Q: The target is a bacterial antibiotic biosynthesis monooxygenase, and the binder is a nanobody.

Target sequence: MPEPLLTVVAELNAAPGKESELRDALLALIAPTRVEDGCVQYDLHESTDTPGQFVFYENWTSRDHLDRHLASPHLEAVKPRFGELLAAPPRILTYTRIG

Starting nanobody: EVQLVESGGRLVRTGGSLRLSCAASGFTPSIKVIGWFRQAPGKEREVVAAIILGYGITWHADFVKGRFTISRDNAKNTVYLQMNSLKPEDTAVYYCAAGDYIPRTGGGAKYYWGQGTQVTVSS

The two are predicted to dock like this:
Amino acid sequence: MPEPLLTVVAELNAAPGKESELRDALLALIAPTRVEDGCVQYDLHESTDTPGQFVFYENWTSRDHLDRHLASPHLEAVKPRFGELLAAPPRILTYTRIG
Amino acid sequence: EVQLVESGGRLVRTGGSLRLSCAASGFTPSIKVIGWFRQAPGKEREVVAAIILGYGITWHADFVKGRFTISRDNAKNTVYLQMNSLKPEDTAVYYCAAGDYIPRTGGGAKYYWGQGTQVTVSS
């Protein structure tokens, strides 16, 4: 029986005036992340009501795969920029799909 | 039981430096973030800096950028706030807090709080 995927929902909200720069930085993560081992889904969404509010919807084969992603060169390169780009700490929650 | 104990607050002169420590224990898997808040007399508590556990992502409020740095020693379960170039307006009680996320306001989210440590910056 296959193990259930690990779902990640990551909310990132741009600081005032940083909406386009944050959008571009987050978009740049998509291609390199989608080719990582264990990445089943990695999709970026922007709020329809509030430009500059983003959500990643992610599915990973295992926690170990997610942990390797967190140490990936492409994610490490963007982490220092979050202090300038984000209005607040990101909210990152994990789930197991049950339906 | 979640426990957070702050230390390191004291009187310093303008331009000085301080390092605050938060010894943390008893965390459950639901605890996703540790942060520093401050409350000046007559003001509401405000977030200063935060670190996302597991991810290592740090965030600092605009009013402390370039001056304060949050960090964590995983081996000691201790979170630090290095405070440089201190100004009189940094005078406040500083609190360590932990929860599932950092709300923009203090309402709604369940947070575990330390008792606070007083930082006073003199002219």

Where is the site?

A: It centres on the target's loop from L86 to P90 and the strand from R91 to T94, along with helical residues such as L70 and F82. The nanobody meets it with CDR2 and CDR3. Numbering is sequential along each chain, with no antibody scheme. All structures and binding changes here are computed predictions, not experimental observations.

Q: What does I102F do in the nanobody's CDR3?

A: It gives a predicted gain and becomes the running best. Both side chains rest against the target's P89, and an aromatic face plausibly suits that proline ring better. The binder's K65 and R104 also pick up contacts with the target's E84 and A88, respectively.

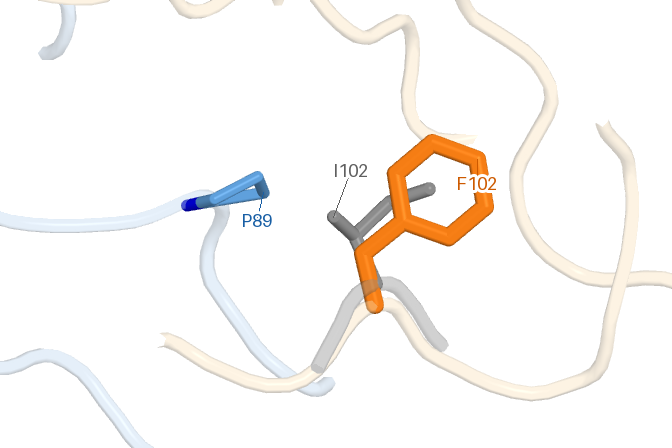
I102F beside P89, with the old side chain gray, the new one orange and the target blue. In every panel, a dashed line is a polar contact in that particular model; the discussion ignores those that don't recur across predictions.

Q: And I52R, in CDR2?

A: Predicted affinity decreases sharply, so I52 stays. The isoleucine lies against the target's P90, whereas the arginine candidate cannot be placed reliably. A long, charged side chain probably fits badly on this nonpolar spot.

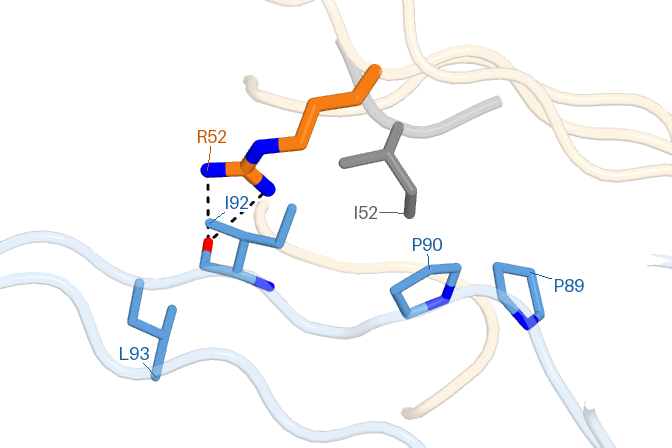
I52R with target residues P89, P90, I92 and L93.

Q: How does I57N fare?

A: It underperforms in silico and is dropped. In the running best, I57 touches the target's K79, F82 and P90. The asparagine candidate has no dependable pose, so it is only an inference that a polar amide is a poor substitute for hydrocarbon here.

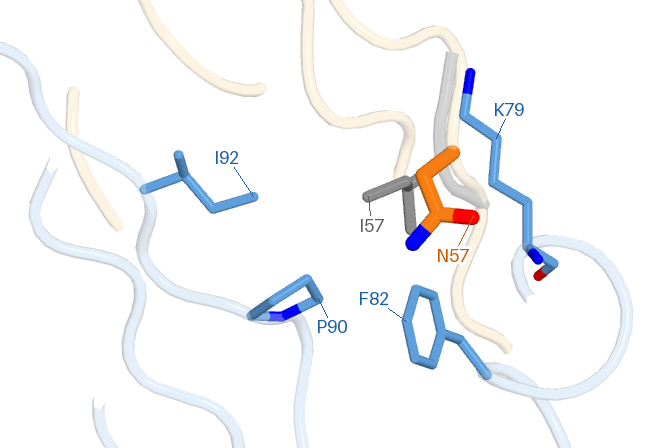
I57N, overlaid on the earlier pose, with target residues K79, F82, P90 and I92.

Q: What about Y55F?

A: This candidate is predicted to bind more tightly and is carried forward. The ring keeps the target's L70 and I92 and adds T94, though a backbone hydrogen bond to K79 goes. Shedding the hydroxyl may let it settle better on a largely nonpolar patch.

Other contacts shift too. The binder's V47 reaches the target's P89, the G54 backbone hydrogen-bonds to the target's R63, and W59 bonds to the target's F82 backbone. Meanwhile, the binder's I57, K65 and R104 let go of the target's K79, E84 and A88.

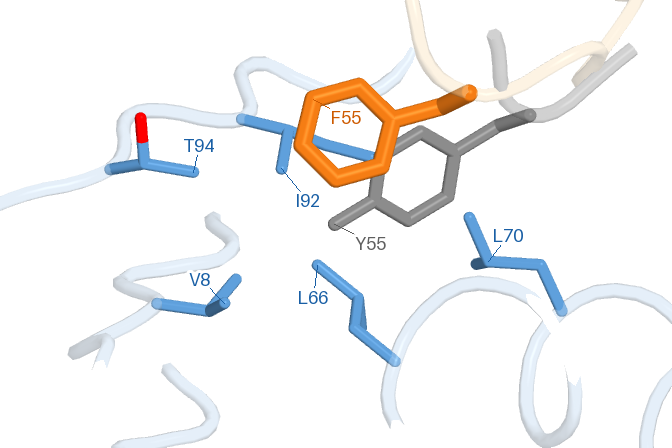
Y55F among target residues V8, L66, L70, I92 and T94.

Q: What happens with I52P?

A: There is a large predicted loss, and the mutation is discarded. I52 now contacts both P90 and I92 of the target, while proline only grazes P90. Its shorter reach probably costs packing, and its constrained backbone may also distort CDR2.

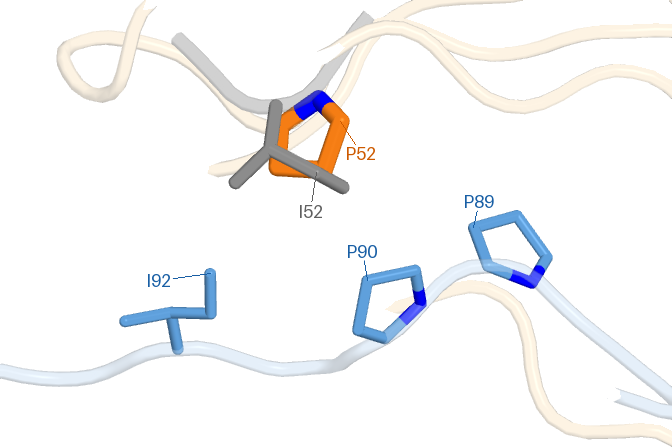
I52P with target residues P89, P90 and I92.

Q: How about G106A/Y111I, in CDR3?

A: The pair is superior by the score and joins the running best. Neither position has a lasting contact with the target before or after, and the binder's I57 loses touch with the target's F82. The contacts do not explain the gain, and neither mutation can be credited alone.

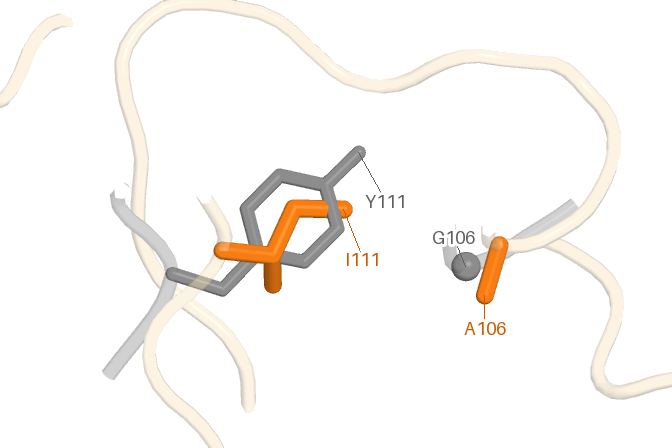
G106A/Y111I, with no target residue near enough to draw.

Q: What does F55D/W59I give?

A: It is predicted to bind far more weakly, so both aromatics stay. F55 covers the target's L70, I92 and T94. W59 spreads over the target's F82, G83, L86, A88, P89 and P90 and hydrogen-bonds to the F82 backbone. No trustworthy arrangement emerges for the candidate. Putting a charge on a nonpolar patch could hurt, as could removing the broad indole, but the effects cannot be separated.

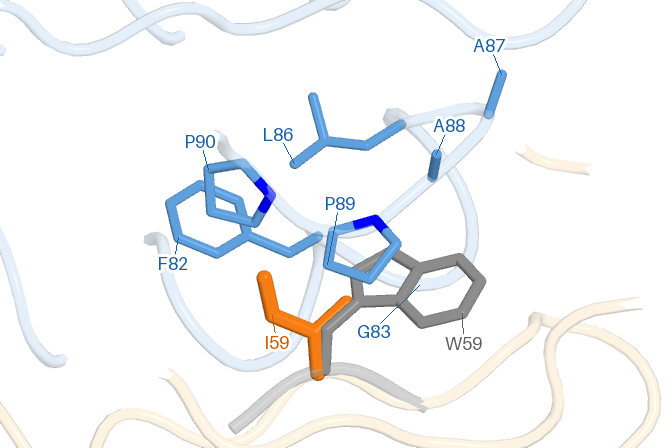
W59I, overlaid on the earlier pose, with target residues F82, G83 and L86 through P90.

Q: And Y101R/R104L?

A: That candidate is far inferior by the score and is set aside. Beforehand, Y101 lies along the target's R91, and R104 only brushes the target's A87 and A88. Afterwards, the nanobody's placement is uncertain. Repulsion between the new arginine and the target's R91 is plausible, although R104L may contribute.

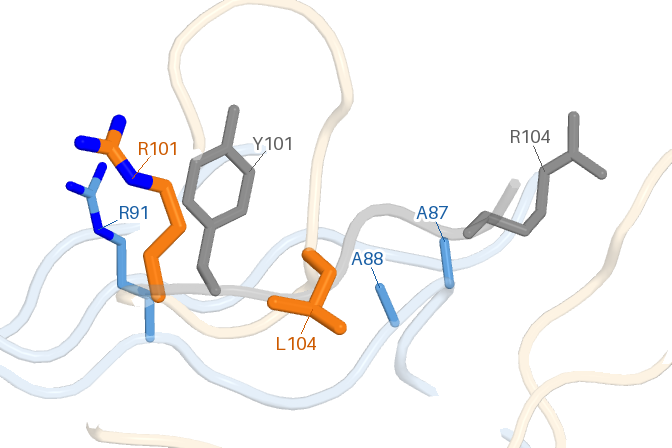
Y101R/R104L, overlaid on the earlier pose, with target residues A87, A88 and R91.

Q: What comes of F55Y in this background?

A: Predicted affinity decreases, and F55 is retained. Tyrosine keeps the target's L70, I92 and T94 and adds R63 and L66, while the binder's D62 reaches the target's G83. More contacts need not mean a better design. Both comparisons at this position favor phenylalanine, perhaps because the hydroxyl is costly to bury.

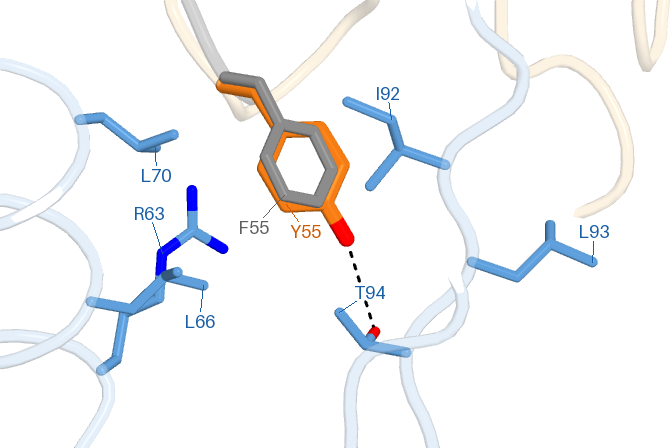
F55Y among target residues R63, L66, L70, I92, L93 and T94.

Q: How does A50W/I57Y compare?

A: It underperforms heavily in silico and is not kept. The small A50 sits against the target's P89, and I57 by now only skims the target's L70, K79, P90 and I92. With both enlarged, the model finds no convincing pose. Crowding is a likely cause, at either position or both.

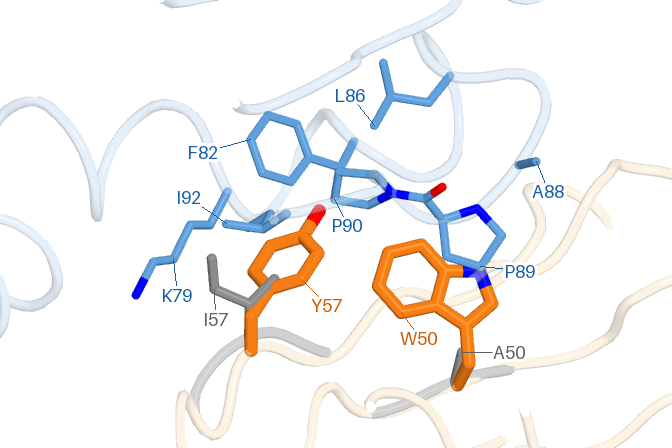
A50W/I57Y, overlaid on the earlier pose, with target residues including K79, F82, P89 and P90.

Q: And A50V by itself?

A: The result is a predicted loss, so alanine stays. Valine still touches the target's P89, but the binder's F102 no longer does, although I57 regains the target's F82. The extra methyl groups may push the phenylalanine off the proline that both positions share.

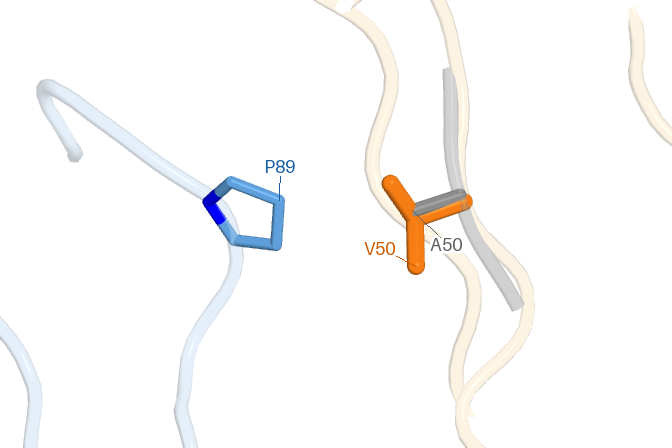
A50V beside the target's P89.

Q: What does I52V do?

A: Predicted affinity is about the same, and the running best keeps I52. Valine preserves the contacts with the target's P90 and I92. Nearby, I57 regains the target's F82, and W59 gains a hydrogen bond to the target's L86 backbone while losing P90. Set beside arginine and proline, this suggests that the position needs a branched hydrophobic side chain, with some latitude in length.

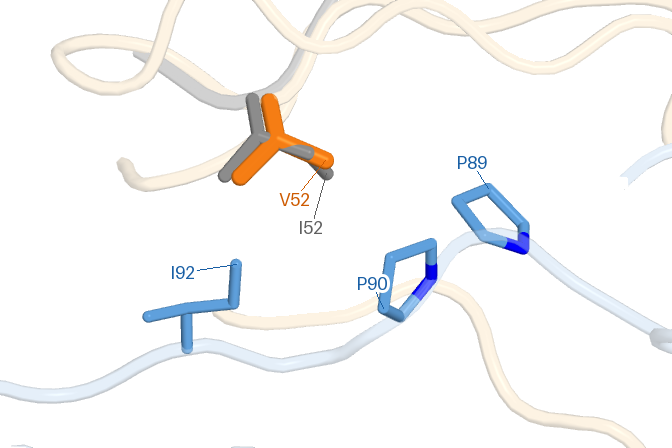
I52V with target residues P89, P90 and I92.

Q: What about D100E/A106G/G107R?

A: It outperforms the running best in silico and replaces it, returning position 106 to glycine. E100 keeps the salt bridge that aspartate makes with the target's R91 and also reaches the target's L93. Positions 106 and 107 still make no consistent contact. Elsewhere, I57 recovers the target's F82 and W59 loses the target's P90. Glutamate's extra methylene is a reasonable explanation, but no candidate isolates it.

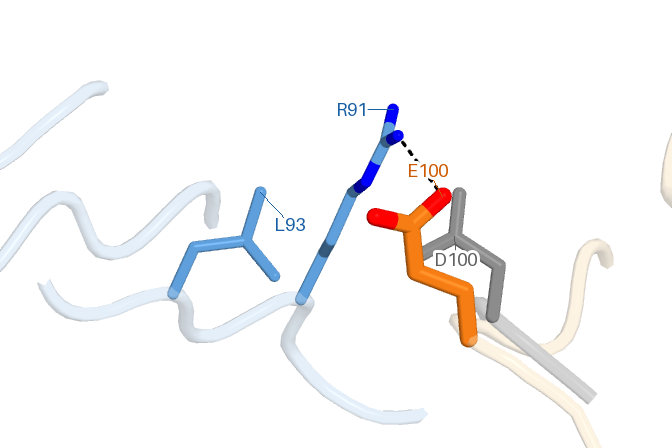
D100E with target residues R91 and L93.

Q: How does G54E fare?

A: It is roughly level by the score, and glycine stays. Glutamate retains the backbone hydrogen bond to the target's R63 and adds packing and a salt bridge there. However, F55 trades the target's T94 for R63, and I57 loses the target's F82, while W59 regains the target's P90. These shifts may cancel, or the salt bridge may only repay the cost of taking its charges out of water.

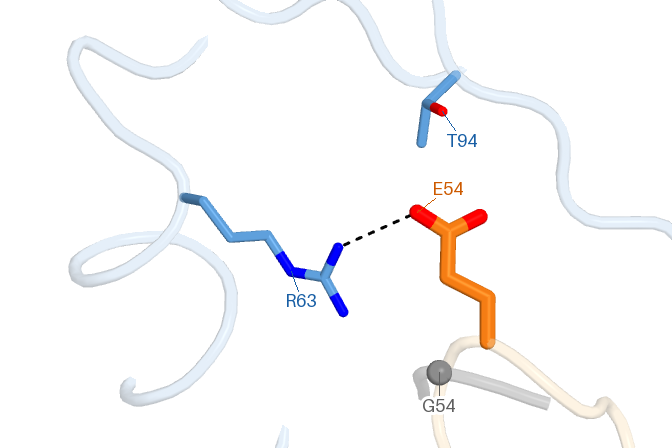
G54E with target residues R63 and T94.

Q: And W59Y/Y101W/P103G?

A: This candidate is predicted to bind more weakly and is dropped. Y59 keeps the target's F82, G83, A88 and P89 but stops packing against L86, and its hydrogen bond moves from the F82 backbone to that of L86. W101 lies against the target's R91 as tyrosine does, and position 103 remains marginal to the target's A88. The smaller ring at 59 could be responsible, but so could the bulk at 101 or a floppier CDR3.

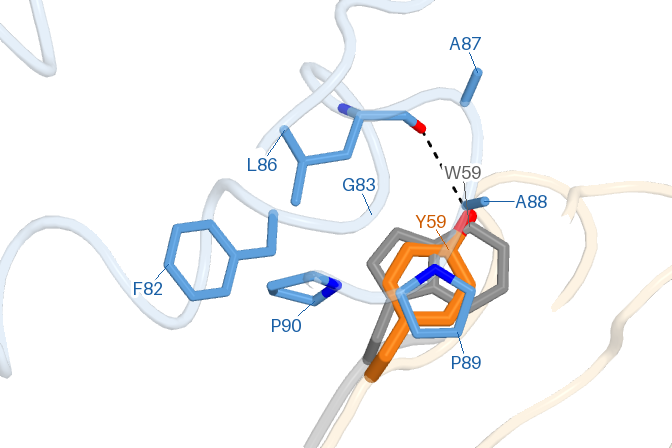
W59Y with target residues F82, G83 and L86 through P90.

Q: What happens with Y101Q?

A: Predicted binding is essentially unchanged, and Y101 remains. Glutamine rests against the target's R91 just as tyrosine does, so this contact does not seem to require an aromatic ring.

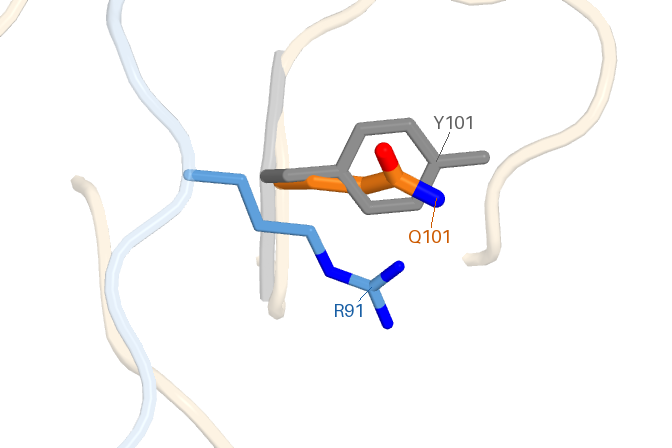
Y101Q beside the target's R91.

Q: Which candidate is best overall?

A: The one that adds D100E/A106G/G107R. It differs from the start by Y55F/D100E/I102F/G107R/Y111I, is predicted to bind far more tightly, and has a confidently modelled interface.

Its sequence: EVQLVESGGRLVRTGGSLRLSCAASGFTPSIKVIGWFRQAPGKEREVVAAIILGFGITWHADFVKGRFTISRDNAKNTVYLQMNSLKPEDTAVYYCAAGEYFPRTGRGAKIYWGQGTQVTVSS

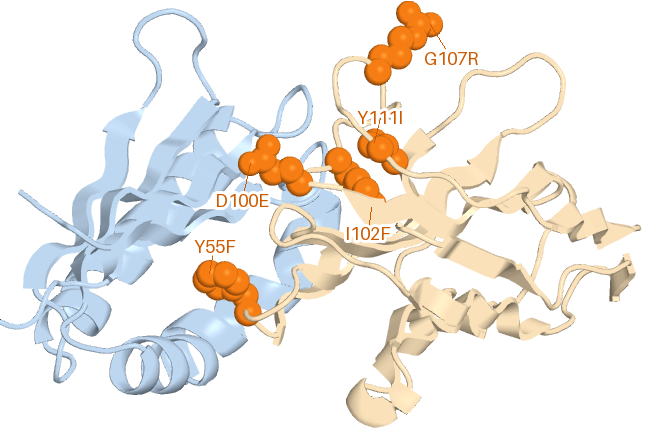
The whole complex, with the target pale blue, the binder pale orange and the side chains that differ from the start as orange spheres.

Q: What does this target want from a binder?

A: The predictions favor a mostly hydrophobic face over the target's P89, P90 and I92. Around P89, that means the binder's V47, a small A50 and an aromatic F102. Position 52 suits isoleucine or valine, and 57 does better with isoleucine than asparagine. F55 covers the target's L66, L70, I92 and T94, while W59 offers a broad ring and a hydrogen bond to the target's backbone.

Polar contacts complete the modelled interface. The binder's E100 and K65 form salt bridges with the target's R91 and E84, respectively, and the G54 backbone bonds to the target's R63. Position 101 accepts tyrosine or glutamine.

The predictions disfavor arginine or proline at 52, added bulk at 50 and a hydroxyl on the ring at 55. Aspartate at 55, tyrosine at 57, smaller residues at 59 and arginine at 101 also look risky, though that evidence comes only from combined mutations.